Mutating an antibody Fv against ribosomal protein bL21

The starting design was an antibody Fv modelled against bL21, a protein of the large subunit of the bacterial ribosome. All structures and changes in binding were predictions, not measurements.

Target sequence: MATYAIVKTGGKQYKVAVGDLVKVEKIEGAPGTAVDLSPVLVVNGAELTADADKLAKVSVSAEVVEQTKGPKIRIHKFKNKTGYHKRQGHRQPLTVLKVTGIK

Starting design: VH: EVQLVQSGAEVKKPGASVKVSCKASGYTFTGDPHHWVRQAPGQGLEWIGGIHLTLEATKYRQKFQGRVTMTADTSTSTVYMELSSLRSEDTAVYYCARGRKISLSPFGKSEDPVWGQGTLVTVSS VL: DVQVTQSPSSLSASVGDRVTITCRSSQSLSFGSGTNFLSWYLHKPGKAPQLLIYEASNRASGVPDRFSGSGSGTDFTLTISSLQPEDFATYYCMQELTFIRTFGQGTKVEIK

Here is the predicted structure of the unmutated complex.
Amino acid sequence: MATYAIVKTGGKQYKVAVGDLVKVEKIEGAPGTAVDLSPVLVVNGAELTADADKLAKVSVSAEVVEQTKGPKIRIHKFKNKTGYHKRQGHRQPLTVLKVTGIK
Amino acid sequence: EVQLVQSGAEVKKPGASVKVSCKASGYTFTGDPHHWVRQAPGQGLEWIGGIHLTLEATKYRQKFQGRVTMTADTSTSTVYMELSSLRSEDTAVYYCARGRKISLSPFGKSEDPVWGQGTLVTVSS
Amino acid sequence: DVQVTQSPSSLSASVGDRVTITCRSSQSLSFGSGTNFLSWYLHKPGKAPQLLIYEASNRASGVPDRFSGSGSGTDFTLTISSLQPEDFATYYCMQELTFIRTFGQGTKVEIK
Repeated sequence: MATYAIVKTGGKQYKVAVGDLVKVEKIEGAPGTAVDLSPVLVVNGAELTADADKLAKVSVSAEVVEQTKGPKIRIHKFKNKTGYHKRQGHRQPLTVLKVTGIK
Repeated sequence: EVQLVQSGAEVKKPGASVKVSCKASGYTFTGDPHHWVRQAPGQGLEWIGGIHLTLEATKYRQKFQGRVTMTADTSTSTVYMELSSLRSEDTAVYYCARGRKISLSPFGKSEDPVWGQGTLVTVSS
Repeated sequence: DVQVTQSPSSLSASVGDRVTITCRSSQSLSFGSGTNFLSWYLHKPGKAPQLLIYEASNRASGVPDRFSGSGSGTDFTLTISSLQPEDFATYYCMQELTFIRTFGQGTKVEIK
């Protein structure tokens, strides 16, 4: 039986199963810190759980593996009405999680 | 309340093995990592290793590699540390711990570390 | 492995004194936008270690305001602003940059 969940964090959703590595929007925590994720859907074979009362009883466990950054991107800015432009380099802070349990 | 309860004190001879248990209560025994730390008389704290419960993955400090085994039994909410080929310098108090936990779920709570009470292991001739 | 070294190894102090303990790491413990993966513990004989400070500067639950942590990168400081009788203990820094943890050798704070 394959079990997975859809979790929401940092305004984005991720499909996760036990053993997966998932890069998410930064979460505070040292490597090895346990993190409970917020499921919006759990799928166990053909069974789907989306009811909020039932999901409140679900635990999606993960562990911080590392804190990292995403690919460098360019940010194009308009500062004022004089046509001023400014470019900045930016790399999105990310957290790599290892999913350790869905219960 | 949330706690880790360890097995009682042990006296062992050099060359024997010891297996210390650490039973969780007051929280759901999930895939959270659990760690083992010891303190020998007159010495500082020393991290031995840790175990990921669901993934059955372990990591040990190099000096213990080959002598230590950490296991878990989820049906009894218990983690174990076994140390073999005991020497007198292994005399110490052994602690188990679960680290800090962060909850992003509206139904969960973030938690401080939980430590066991310690288990004295004495290795003497 | 990342190593951490404390200074001093021991000190004598009186109730009411300001106590400062330093911890130096062999590698930077800083990551992301300034998070430093260093913790401070208090340990008394016969008791489990007690977390005082996590991520360099955050007090754990129930830890009095007299305890504060500071520093970044490789250099960190624990300060006890006014030492109390219950503060005579051994203090440890611990790095958490990776899953492997490393404790400093400890600083014993003794009554003068």

Antibody residues carry H: for the heavy chain or L: for the light chain, and target residues have no prefix. Numbering runs sequentially along each chain and follows no antibody scheme.

CDR-H3 lay along a target strand, where H:R100, H:I102 and H:L104 made backbone hydrogen bonds to A34 and D36, and H:K101 formed a salt bridge with D36. The other heavy-chain loops met E63, K98 and T100. The light chain covered much of the stretch from K26 to G32, along with Q67 and T68. Each mutant was made from, and compared with, the best design so far, called the incumbent.

Mutant 1. H:G31R replaced a CDR-H1 glycine that only grazed T100. The predicted effect was negative. No reliable pose emerged, but a long, charged side chain may have been hard to fit where there had been none.

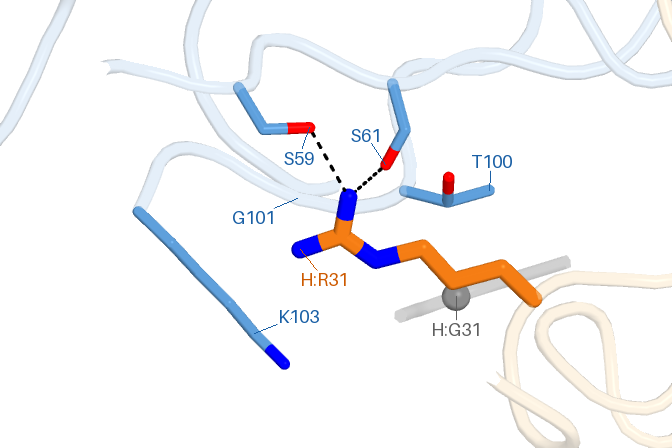
H:G31R near target T100, G101 and K103, with the old side chain in gray, the new one in orange and target residues in blue. Dashes in these pictures mark polar contacts in a single prediction; the text counts only contacts that most of the models share.

Mutant 2. H:L104I+L:S33R changed a CDR-H3 leucine that rested against I27 and V35, and a CDR-L1 serine hydrogen-bonded to K26. Together they had a negative predicted effect, and the new contacts were uncertain. Isoleucine branches closer to the backbone and may have fitted less well, or arginine may have been repelled by K26.

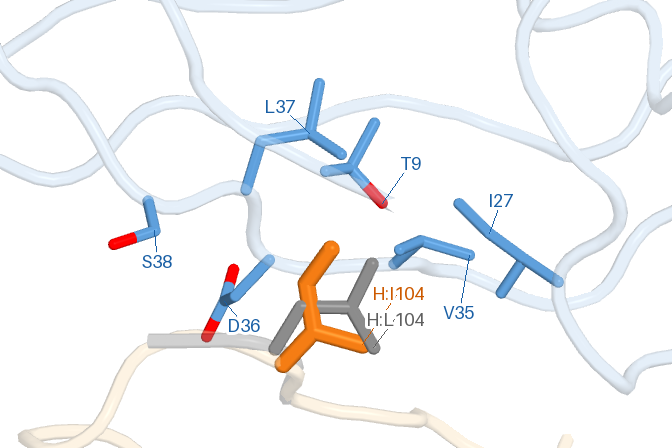
H:L104I with target I27, V35 and D36.

Mutant 3. H:L104K put lysine in place of the same leucine beside I27 and V35. Its predicted effect was negative. The complex could not be modelled with confidence, though bringing a charge to this hydrophobic patch plausibly carried a cost in this design.

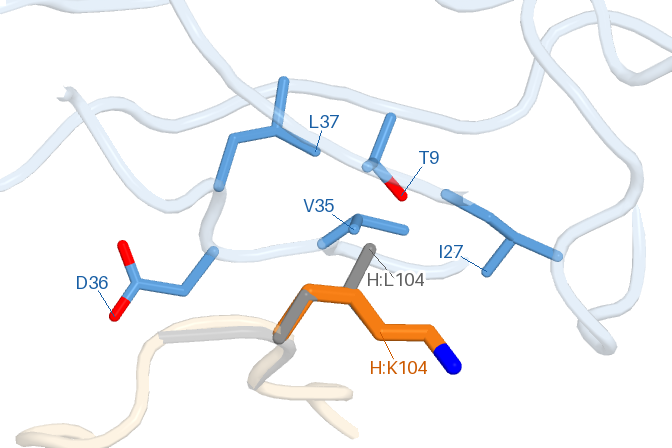
H:L104K beside target I27, V35 and L37.

Mutant 4. H:I102R+H:S103Y altered neighbours in CDR-H3. The isoleucine had touched T33 and bonded through its backbone to A34 and D36, while the serine brushed D36. The pair came out negative in the prediction, with no dependable pose. Two larger side chains may have disturbed the pairing with the target strand.

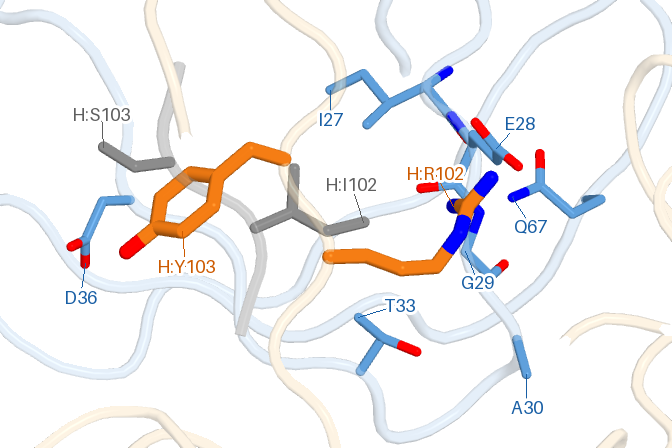
H:I102R+H:S103Y overlaid on the incumbent's pose, near target I27, T33 and D36.

Mutant 5. H:L104F offered I27 and V35 an aromatic ring instead of leucine. The predicted effect was negative here too. Although the ring's placement was uncertain, the result suggested that shape mattered at this position as well as hydrophobicity.

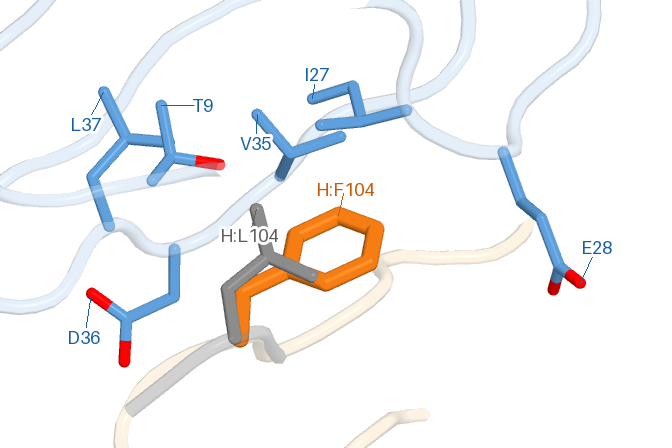
H:L104F among target T9, I27 and V35.

Mutant 6. H:T30A+H:L104H replaced a CDR-H1 threonine with no lasting target contact and the leucine lying against I27 and V35. The prediction showed a negative effect and left the pose unresolved. A polar ring on the hydrophobic patch was the likelier cause, but the mutations were not tested separately.

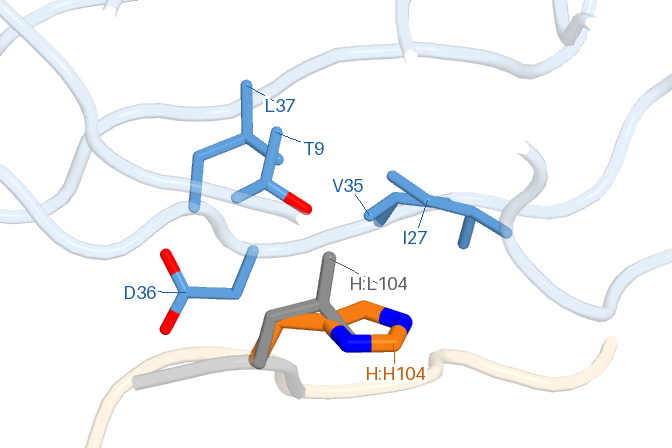
H:L104H next to target I27, V35 and L37.

Mutant 7. H:T54R lengthened a CDR-H2 residue that had sat against T100. This had a negative predicted effect. There was no trustworthy structure to inspect, but arginine may have been too large, or poorly suited to the vicinity of the positively charged K98.

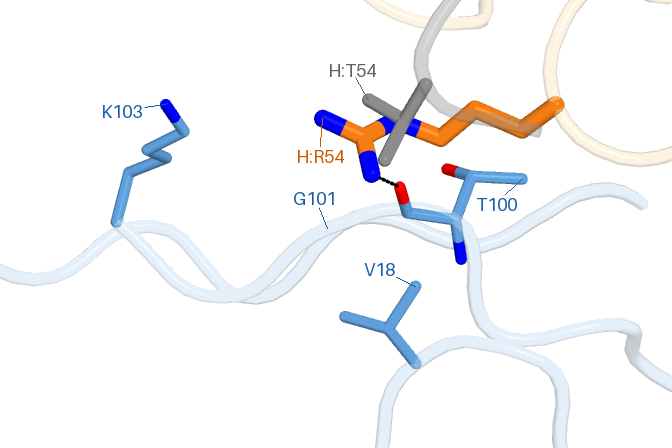
H:T54R with target V18, T100 and K103.

Mutant 8. H:L104M+L:R101I exchanged the leucine at I27 and V35, along with a CDR-L3 arginine hydrogen-bonded to the backbone of P31. The combined predicted effect was negative, and the binding mode was unclear. An isoleucine side chain cannot make that hydrogen bond, and methionine is more flexible than leucine, so either could have contributed.

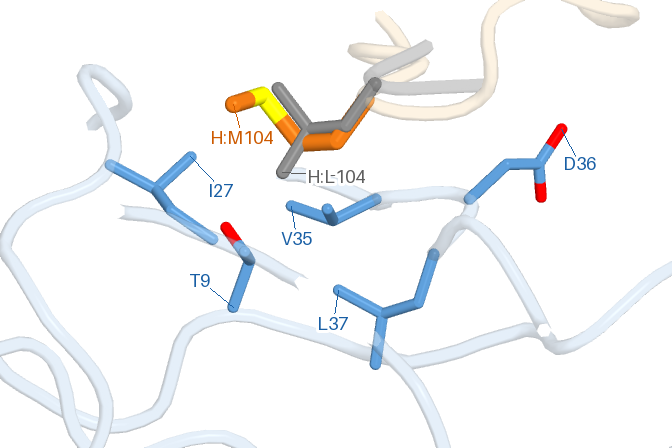
H:L104M near target I27, V35 and D36.

Mutant 9. H:F29I+H:L55I changed a CDR-H1 phenylalanine without a stable target contact and a CDR-H2 leucine that leaned on K98. Their predicted effect was negative. With no firm pose, contacts could not explain the result, though losing the phenylalanine may have unsettled its own loop.

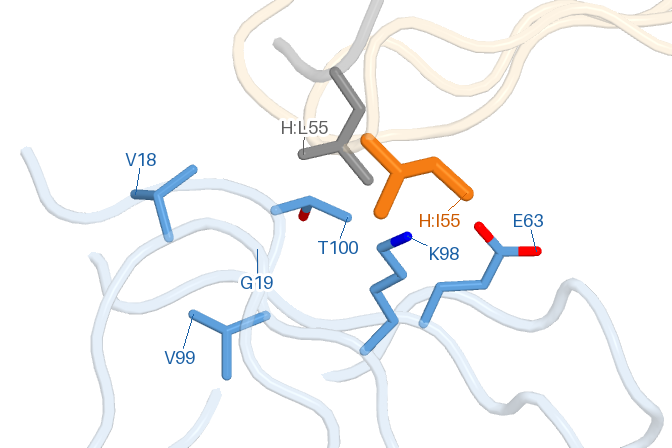
H:L55I superimposed on the incumbent's pose, with target E63, K98 and T100.

Mutant 10. L:F37W enlarged a CDR-L1 ring nestled against G29, A30 and Q67. The predicted effect was negative, so the starting design remained the incumbent. The mutant could not be placed reliably, and tryptophan may have been too bulky so near the target loop.

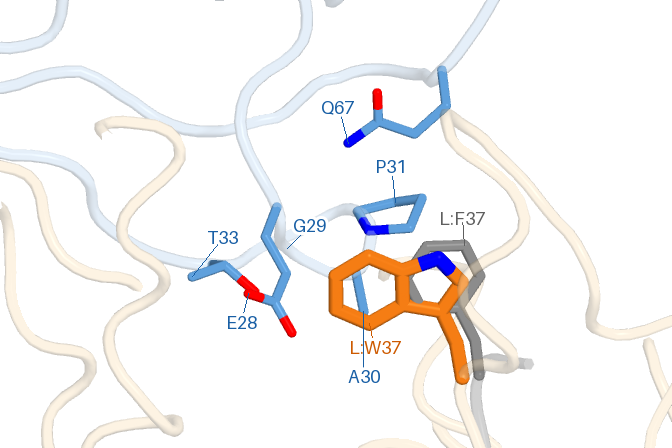
L:F37W overlaid on the incumbent's pose, beside target G29, A30 and Q67.

Mutant 11. H:P33A replaced a CDR-H1 proline in contact with E63. The predicted effect was positive, and this mutant became the incumbent. The alanine lay against G32 instead. Removing the proline ring frees the backbone and restores its amide hydrogen, which may have let the loop settle more comfortably against the target.

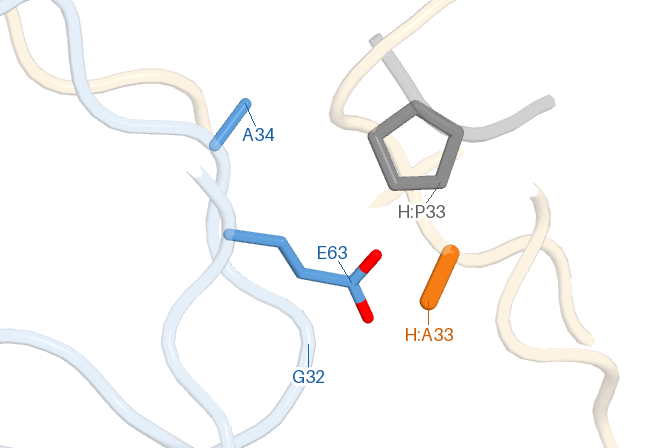
H:P33A with target G32, A34 and E63.

Mutant 12. L:G34D added an acidic side chain to a CDR-L1 position that had scarcely reached K26. With a positive predicted effect, it was carried forward alongside H:P33A. The aspartate formed a salt bridge with K26, and L:F31 gained contacts with K26 and P93. Pairing opposite charges probably helped both directly and by seating the loop more closely.

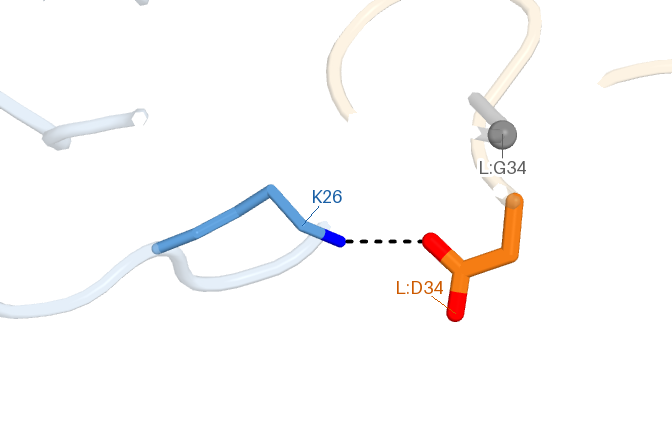
L:G34D and target K26.

Mutant 13. H:F107W enlarged a CDR-H3 ring that touched the helical residue A56. The predicted effect was neutral, and the incumbent stayed. Tryptophan reached target A52 and L55 as well as A56. There was apparently room for it, but the wider contact brought no clear benefit.

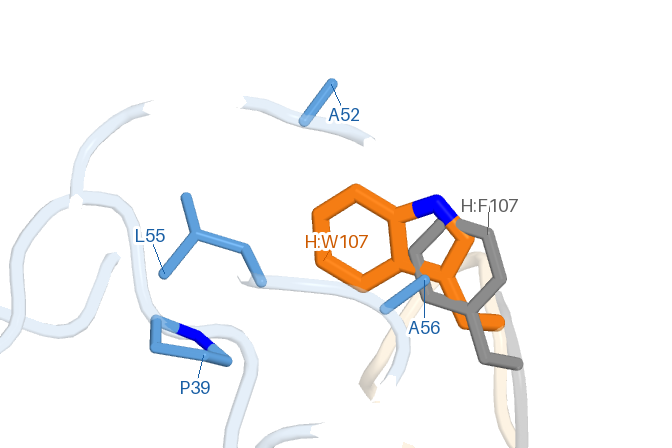
H:F107W near target A52, L55 and A56.

Mutant 14. H:L104K+L:E55L replaced the leucine on I27 and V35 and a CDR-L2 glutamate, which had pressed against the like-charged E28 while hydrogen-bonding to the backbone of G29. Overall the predicted effect was neutral, and neither mutation was kept. The lysine retained I27 and the backbone bond to D36 but lost V35, and L:L55 still touched E28. Elsewhere, H:A33 gained a backbone bond to G32, H:T54 a hydrogen bond to E63, and H:I102 a contact with I27, while H:R100 lost its bond to A34. Relief of the repulsion may have offset a cost from lysine, although the incumbent had also changed since mutant 3.

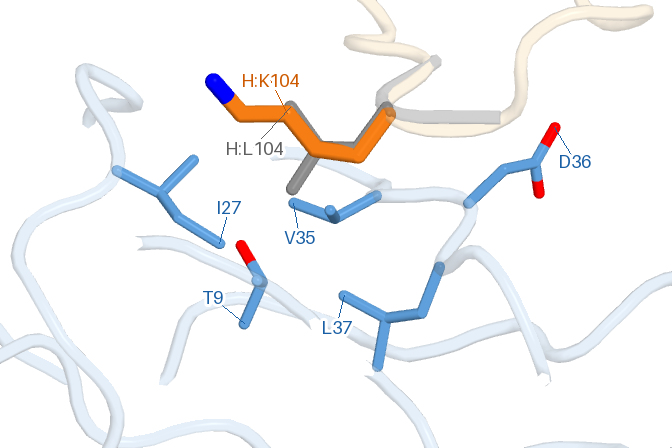
H:L104K with target I27, V35 and D36.

Mutant 15. H:D32Y+H:T54G changed a CDR-H1 aspartate that skimmed A34 and E63, and the threonine then resting on K98 and T100. The pair had a positive predicted effect, and both entered the incumbent. Tyrosine lay against A34, glycine kept only faint contact with E63, K98 and T100, and H:K101 now packed against its salt-bridge partner D36. The gain could have come from the new aromatic contact, the removal of an acid near E63, or extra room in CDR-H2.

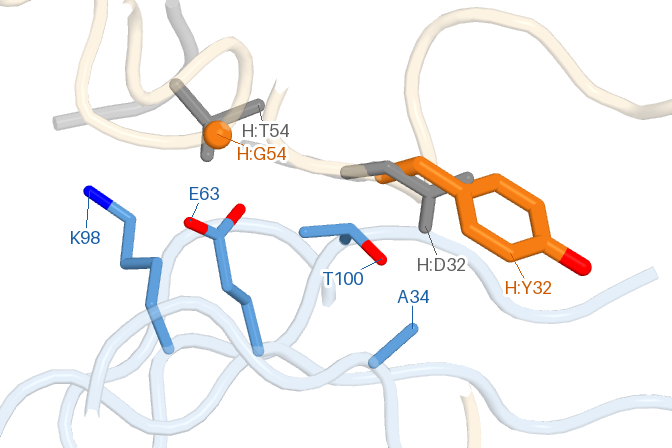
H:D32Y+H:T54G with target A34, E63, K98 and T100.

Mutant 16. H:Y32F+H:R100G removed the hydroxyl from the tyrosine on A34 and the side chain from the arginine whose backbone bonded to A34. The effect was predicted to be neutral, leaving the incumbent in place. Phenylalanine kept the packing and glycine kept the bond, which suggested that the ring mattered most at the first position and the backbone at the second.

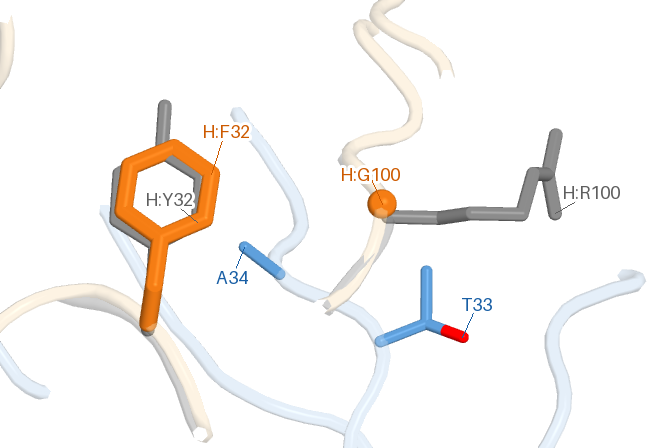
H:Y32F+H:R100G beside target T33 and A34.

Mutant 17. H:L55E+H:K101H replaced a leucine lying across V65 and K98 and the lysine that touched A34 and paired with D36. The predicted effect was strongly negative, and no credible pose was found. Histidine is shorter and mostly uncharged, so the salt bridge was probably lost, while glutamate brought a charge to a nonpolar contact. Either or both could have been responsible.

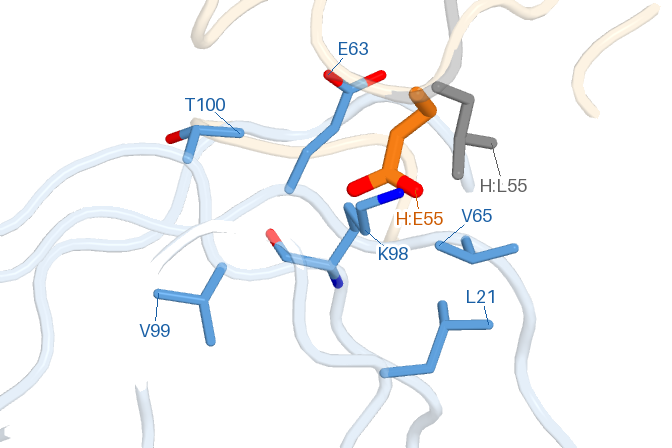
H:L55E superimposed on the incumbent's pose, near target E63, V65 and K98.

Mutant 18. H:L53I+H:G54S changed a CDR-H2 leucine that just reached E63 and the glycine in light contact with E63, K98 and T100. The predicted effect was positive, and both were kept. Serine hydrogen-bonded to E63 and made a backbone hydrogen bond with K98, whereas isoleucine had no persistent target contact. The new bonds were the likelier explanation, though isoleucine may have helped shape the loop.

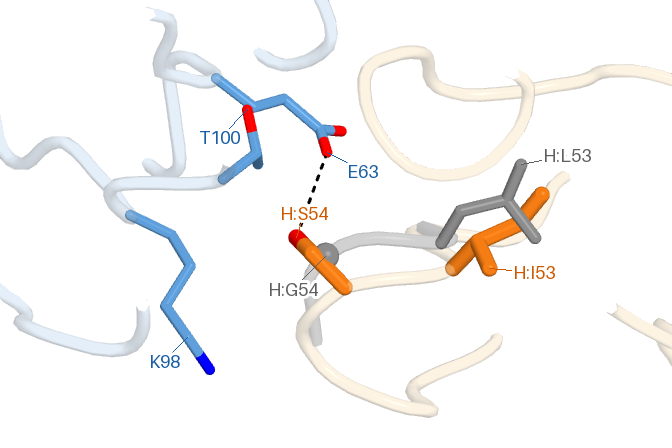
H:L53I+H:G54S with target E63, K98 and T100.

Mutant 18 was the best design overall, differing from the start by H:D32Y+H:P33A+H:L53I+H:T54S+L:G34D. Relative to the start, the predicted effect was strongly positive, and the interface was modelled with confidence.

Final design: VH: EVQLVQSGAEVKKPGASVKVSCKASGYTFTGYAHHWVRQAPGQGLEWIGGIHISLEATKYRQKFQGRVTMTADTSTSTVYMELSSLRSEDTAVYYCARGRKISLSPFGKSEDPVWGQGTLVTVSS VL: DVQVTQSPSSLSASVGDRVTITCRSSQSLSFGSDTNFLSWYLHKPGKAPQLLIYEASNRASGVPDRFSGSGSGTDFTLTISSLQPEDFATYYCMQELTFIRTFGQGTKVEIK

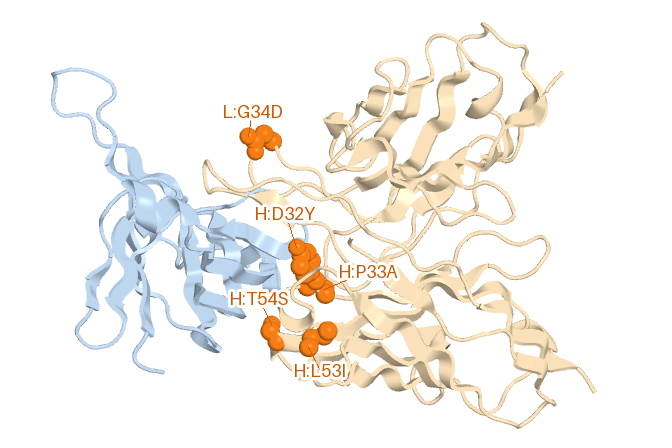
The whole final complex, with the target in pale blue, the antibody in pale orange and the side chains that differ from the start as orange spheres.

Against this target, the predictions favored a CDR-H3 whose backbone paired with A34 and D36, with hydrophobic H:I102 and H:L104 covering T33, V35 and I27, and a positive charge at H:K101 facing D36. Around that core they favored an aromatic ring at H:32, alanine over proline at H:33, a small residue at H:54 that could join H:H52 in bonding to E63, and leucine at H:55 against V65 and K98. On the light chain, the preferred design had an acid at L:34 for K26, phenylalanines at L:31 and L:37 around Q67, and L:R101 bonded to the backbone of P31. Several of these preferences rested on paired mutations or on contacts alone.

The predictions argued against arginine at H:31 or H:54, tryptophan at L:37, and especially the joint replacement of H:L55 and H:K101 with glutamate and histidine. No mutant that replaced H:L104 improved on its incumbent, and a larger ring at H:107 added contact without improving predicted binding.